# A nanobody against a FabZ family dehydratase

The starting design is a nanobody (VHH) modelled against the strands and adjoining loops of a 3-hydroxyacyl-ACP dehydratase of the FabZ family, from Bdellovibrionota. Structures and outcomes alike are computed, not measured, with each substitution's effect inferred from a prediction.

Target sequence: MLETILNNIPQREPFLFIENIVERSEDSITTSKKLTGEEDFFRGHFPGRPVFPGVLMCEAIFQTGALLMALKGQSAGNNKTAVVSRIQNAKFKNMAKPGDLLMITVDFVETLANASFMKGKITSNGKTVMSIEFAATLVENGDV

Starting nanobody: EVQLVESGGGLVQAGGSLRLSCVASGIIGGMRIMAWYRQPPGNERDWVATISRRIEEYADSVKGRFTVSRDNAKNTLYLQMNSLEPEDTATYYCWDHNRNIWGQGTLVTVSS

This is the structural model for those sequences.
Amino acid sequence: MLETILNNIPQREPFLFIENIVERSEDSITTSKKLTGEEDFFRGHFPGRPVFPGVLMCEAIFQTGALLMALKGQSAGNNKTAVVSRIQNAKFKNMAKPGDLLMITVDFVETLANASFMKGKITSNGKTVMSIEFAATLVENGDV
Amino acid sequence: EVQLVESGGGLVQAGGSLRLSCVASGIIGGMRIMAWYRQPPGNERDWVATISRRIEEYADSVKGRFTVSRDNAKNTLYLQMNSLEPEDTATYYCWDHNRNIWGQGTLVTVSS
Repeated sequence: MLETILNNIPQREPFLFIENIVERSEDSITTSKKLTGEEDFFRGHFPGRPVFPGVLMCEAIFQTGALLMALKGQSAGNNKTAVVSRIQNAKFKNMAKPGDLLMITVDFVETLANASFMKGKITSNGKTVMSIEFAATLVENGDV
Repeated sequence: EVQLVESGGGLVQAGGSLRLSCVASGIIGGMRIMAWYRQPPGNERDWVATISRRIEEYADSVKGRFTVSRDNAKNTLYLQMNSLEPEDTATYYCWDHNRNIWGQGTLVTVSS
């Protein structure tokens, strides 16, 4: 599971926020992240009251979206990196804290021009933690 | 209509074992991502275990003692709980992630 993630996206610790592929289809993927409380960002966010940062929730969604894009094109050779080009309608509804298992789902919507439009959602404890709409494009690794 | 019904809870002595069941009725397309949660008395609901076709994941507090499993032919999710401790006392809930449906819960009481 983690091996598939590491083979398809370039992010690594300490900037890797997805751990397993829980489920996938042609146009959807769900990954997971267990929040242990030992993650470095909890020391600063917030001391004595750990809460998973909303911007890192977005990053977990983007990494999941990059994984979906890579797996959709897996039958062709890939020397490309997914780069987020648009973020819209981010809604933060509930907090996530140590002990939570985050379920991160990205659904492919459509490709327009060279951008893949996607919807992302994080759930935990039967509640929506956040939702977002975003777009990403594949760029050649040398152009980054 | 999809419904989840938990059973198998009860009173057990510390060190004992219980097996919980969650039967999913009215399922179309089968079980996909299923989970167990628990709510200790007077506390918030905590994640226990999650199962899909690809993974099984456990909260650190139960890893090595609890095993989640399923029988797809019976649309039934199980939680085998071994080496039970008083801290495991809670109402245990089955959850279908994909349909966002909860069962009504089954009470587990672990006496010292």

Numbering is sequential along each chain. The binder's CDR1 and CDR2 cover the target's Val22 and Glu23, CDR3 reaches Met103 and Gly126, and the framework meets Lys34, Leu101 and Asn125. Each mutant is built on and compared with the incumbent, the best design so far.

## CDR2 and the strand around Val22

R54Y replaces the binder's Arg54, which rests against the target's Met1, Ile21 and Val22, close to the like charge of Arg24. Under R54Y, predicted affinity hardly moves, so the incumbent stays. Tyrosine touches Met1, Val22, Glu23 and Arg24. Removing the charge is apparently not enough by itself.

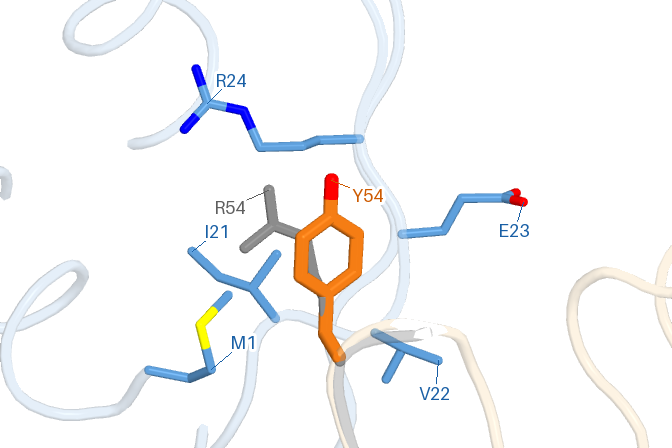
R54Y beside target Met1, Val22 and Arg24, with the old side chain gray, the new one orange and target residues blue. Throughout, dashed lines are the polar contacts of just the one model drawn; some don't hold up in repeat predictions, and the text doesn't count them.

S52E changes the binder's Ser52, which touches target Val22 and hydrogen-bonds to its backbone. With S52E present, the modelled hold loosens sharply, and no reliable pose emerges. Glutamate is probably too long for a spot so near the target's backbone.

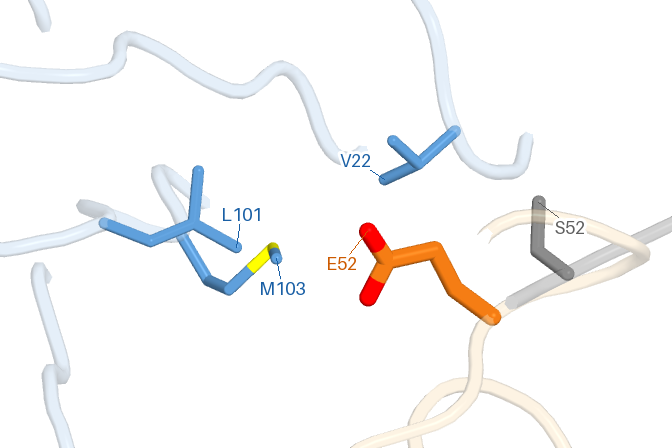
S52E with target Val22, Leu101 and Met103.

R54G removes the binder side chain lying on target Met1, Ile21 and Val22. Predicted binding worsens greatly, leaving the pose uncertain. Glycine offers nothing to pack with and may also make the loop too flexible.

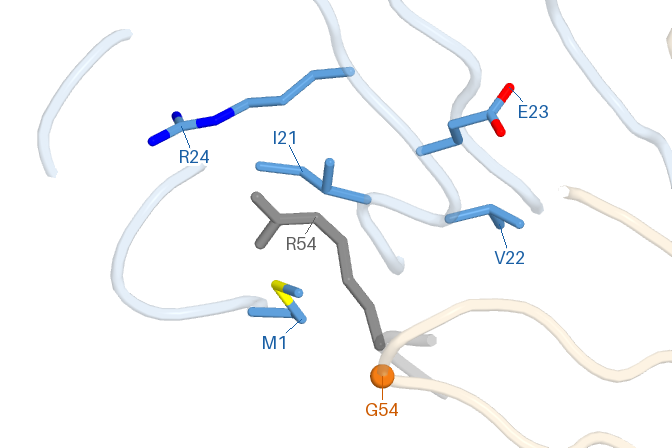
R54G with target Met1, Ile21, Val22 and Arg24.

R54I puts a branched hydrocarbon in place of the same arginine. The binder is now expected to bind more readily, and this mutant becomes the incumbent. Ile54 contacts target Met1, Val22 and Glu23, while the binder's Glu57 gains a hydrogen bond to Ser32. Isoleucine plausibly suits this partly nonpolar patch, filling it without repelling Arg24.

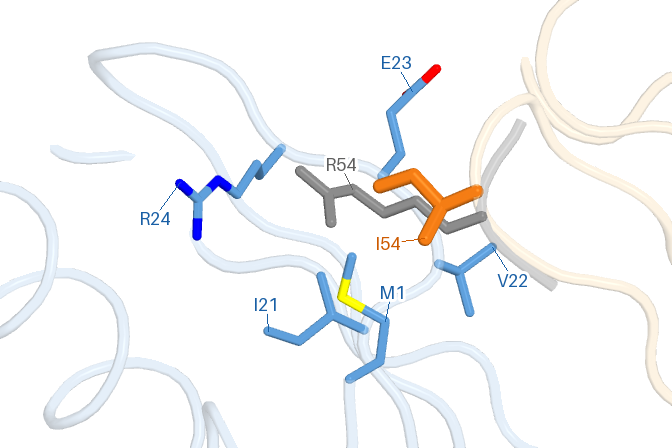
R54I with target Met1, Val22, Glu23 and Arg24.

E57Y replaces the binder's Glu57, now hydrogen-bonded to target Asn20 and Ser32. Computed affinity falls steeply, with no dependable pose. The ring may be too bulky here, or unable to reproduce those bonds.

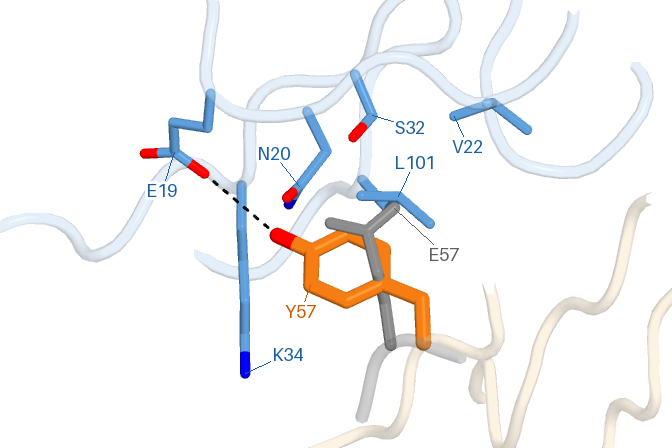
E57Y with target Asn20, Ser32 and Lys34.

S52Y puts a ring where the binder's serine bonds to the backbone of target Val22. The predicted hold becomes far looser, and the binder cannot be placed with confidence. Like the glutamate result, this suggests there is little spare room.

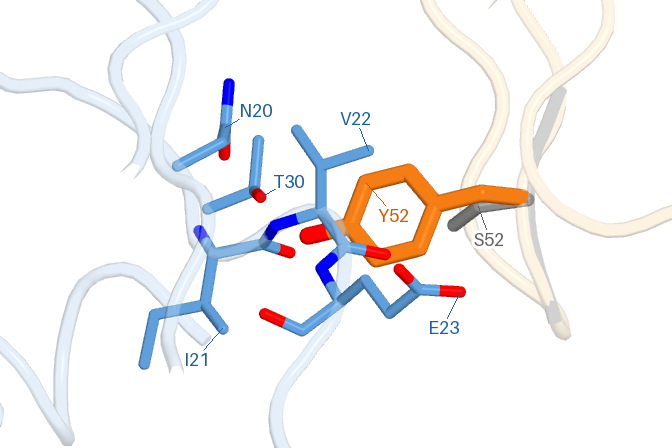
S52Y laid onto the earlier design's pose, with target Ile21, Val22 and Glu23.

## CDR1 and CDR2 around Val22 and Glu23

I33V trims one carbon from the binder's Ile33 in CDR1, which nestles among target Val22, Glu23, Thr30 and Met103. Modelled binding worsens greatly, and no firm pose remains. So large an effect from so small a change suggests that this site needs a snug fit.

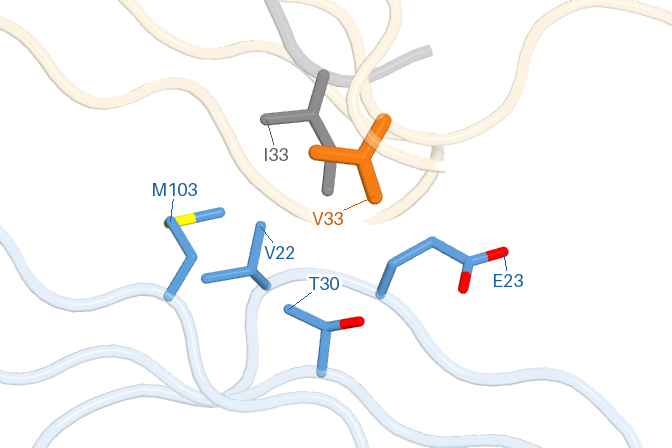
I33V with target Val22, Glu23, Thr30 and Met103.

I54M exchanges the binder's isoleucine, lying on target Met1, Val22 and Glu23, for a longer, flexible chain. The mutant is predicted to bind about as before, so Ile54 stays. Methionine also reaches Ile21 and Arg24, to no evident benefit. Either aliphatic side chain seems to serve.

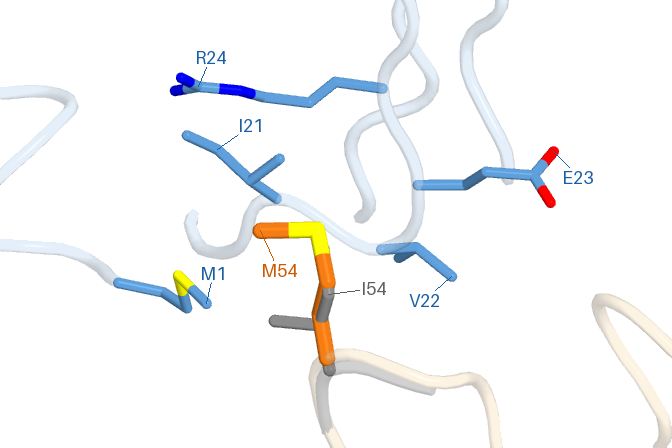
I54M with target Met1, Ile21, Val22 and Arg24.

R32G and I55R come together. The binder's Arg32 forms a salt bridge with target Glu23, and its Ile55 leans on Asn20 and Val22. Under the pair, predicted affinity drops heavily and the pose becomes unreliable. Losing the bridge or pushing a charge against Val22 could each be costly, but the two effects cannot be separated.

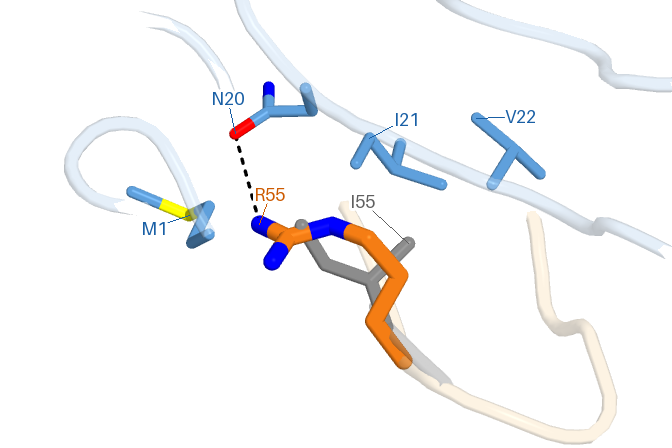
I55R, one of the paired substitutions, with target Asn20 and Val22.

## CDR3 and the partner of Glu23

N100D adds a negative charge at the binder's Asn100 in CDR3, which only grazes target Gly126. With it, the hold is expected to loosen greatly. Aspartate grazes Gly126 in the same way, and the binder's Ile55 loses touch with Asn20. These contacts do not explain so large a loss.

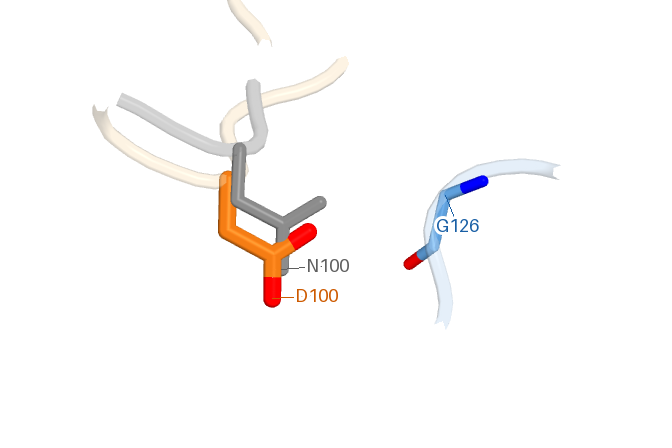
N100D with target Gly126.

R32E reverses the charge of the binder's salt-bridge partner for target Glu23. Predicted binding worsens. Glu32 still lies against Glu23, so repulsion has probably replaced attraction.

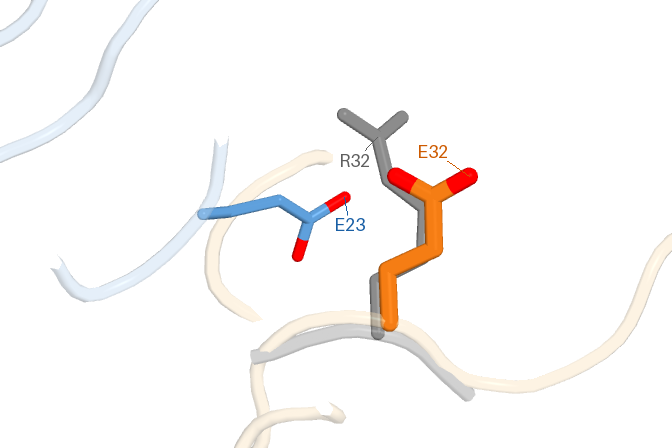
R32E with target Glu23.

R32Y and W95T replace both the arginine paired with target Glu23 and the CDR3 tryptophan resting on Gly126. The binder is now computed to bind far less readily, without a trustworthy pose. Tyrosine cannot form the salt bridge and threonine covers much less surface than tryptophan, so either could contribute.

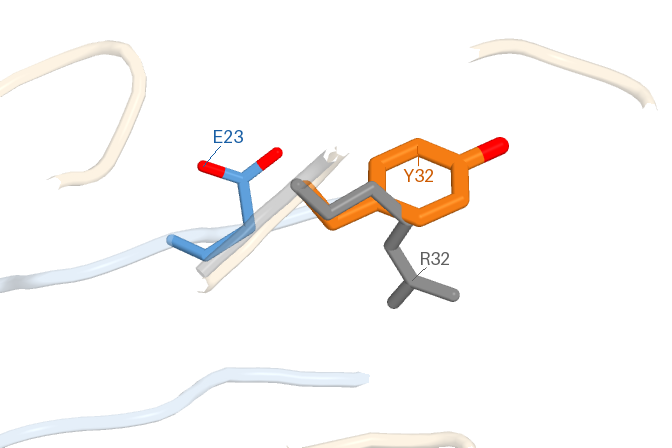
R32Y, one of the paired substitutions, with target Glu23.

## The CDR2 tip and the patch around Met103

R53I alters the binder's Arg53, which just brushes target Arg24. Under R53I, predicted affinity moves downward. Ile53 finds no lasting contact, and elsewhere the binder's Ile55 leaves Asn20 while its Glu57 approaches the like-charged Glu19. The effect may be indirect, through a shift of the loop.

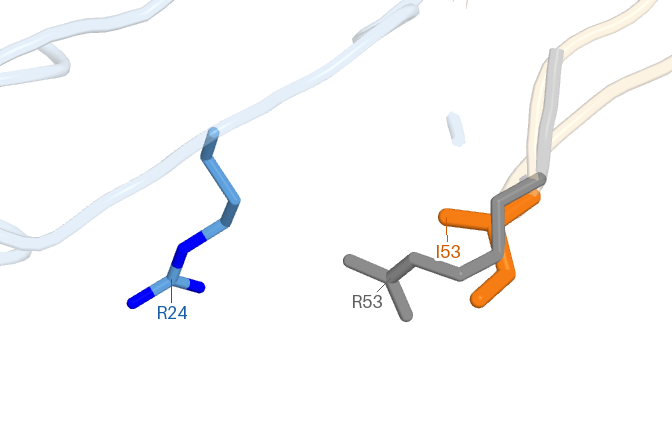
R53I with target Arg24.

S52D and I55F change two binder residues that touch target Val22: the serine bonded to its backbone and the isoleucine that also meets Asn20. With both present, the modelled hold loosens drastically and no convincing pose appears. The earlier serine replacements cast suspicion on aspartate, though this mutant alone cannot assign the cause.

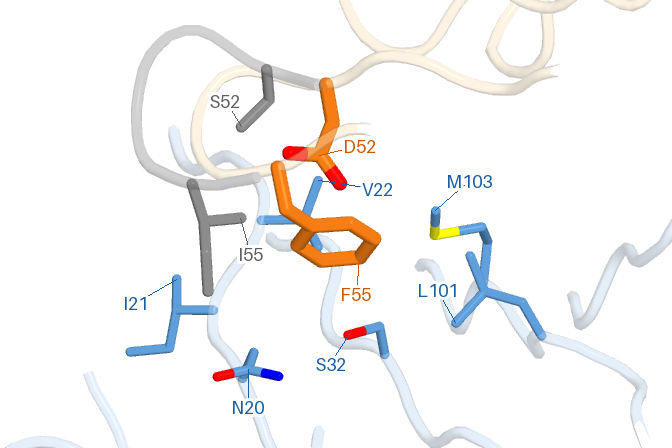
S52D and I55F with target Asn20, Val22, Ser32 and Leu101.

I55F alone keeps Ser52 and enlarges the binder side chain over target Asn20 and Val22. Predicted binding improves, giving a new incumbent. Phe55 keeps both contacts and extends to Ser32, probably covering the strands more fully.

Nearby, the binder's Ile54 trades Glu23 for Ile21, and its Lys63 nears the like-charged target Lys34. Its Glu57 gives up both hydrogen bonds and settles against Lys34, so those bonds seem dispensable and bulk is the likelier trouble with E57Y. The result also points to S52D as the harmful half of the previous pair.

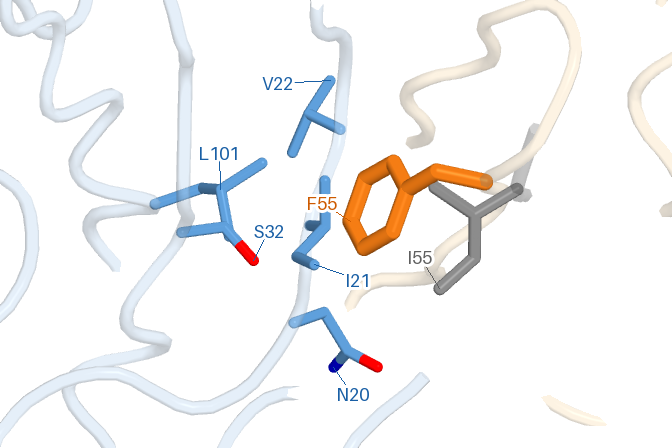
I55F with target Asn20, Val22 and Ser32.

R53D and H97F arrive together. The binder's Arg53 by now has no stable target contact, while its His97 in CDR3 lies on Met103 and Thr123. The mutant is expected to bind more readily and becomes the incumbent. Asp53 also stays clear of the target, whereas Phe97 keeps histidine's contacts and adds Thr30. A nonpolar ring plausibly suits methionine and the threonine methyl groups, but neither substitution is tried alone, so neither can claim the gain.

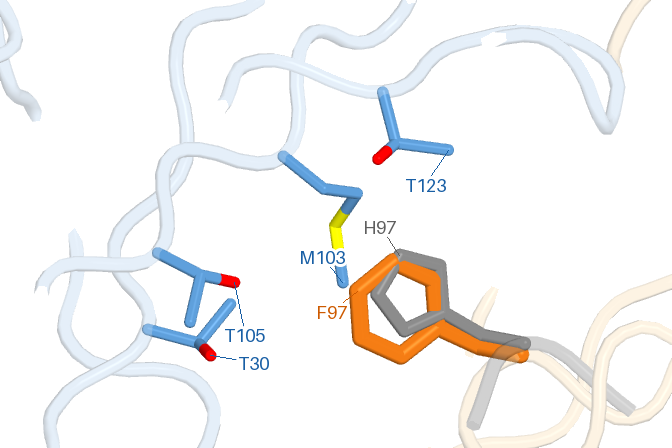
H97F, one of the paired substitutions, with target Thr30, Met103 and Thr123.

## The resulting interface

The best design overall carries R53D, R54I, I55F and H97F. It is predicted to bind far better than the start, with a confidently modelled interface.

Final nanobody: EVQLVESGGGLVQAGGSLRLSCVASGIIGGMRIMAWYRQPPGNERDWVATISDIFEEYADSVKGRFTVSRDNAKNTLYLQMNSLEPEDTATYYCWDFNRNIWGQGTLVTVSS

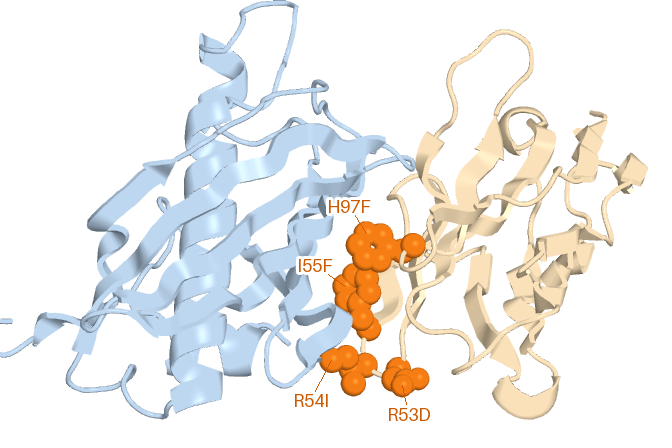
The whole final complex, with the target pale blue, the binder pale orange and side chains that differ from the start as orange spheres.

## What this target wants

The predictions favor close, largely nonpolar packing around the target's Val22. On the binder, that means isoleucine at 33, isoleucine or methionine at 54 and phenylalanine at 55. They also favor a small serine at 52 to bond to the Val22 backbone, and a positive arginine at 32 opposite Glu23. Phenylalanine at 97, over target Thr30, Met103 and Thr123, is supported only together with Asp53.

Other binder contacts persist without being probed individually: Trp47 and Thr50 on target Leu101, Asp60 with Lys34, Tyr37 and Arg45 with Asn125, Asn98 with Glu23, and Trp95 and Trp102 on Gly126.

The predictions disfavor larger or acidic residues at binder position 52, shortening Ile33, glycine at 54, tyrosine at 57 and a negative charge at 32. They also disfavor isoleucine at 53 and aspartate at 100, although those positions scarcely touch the target.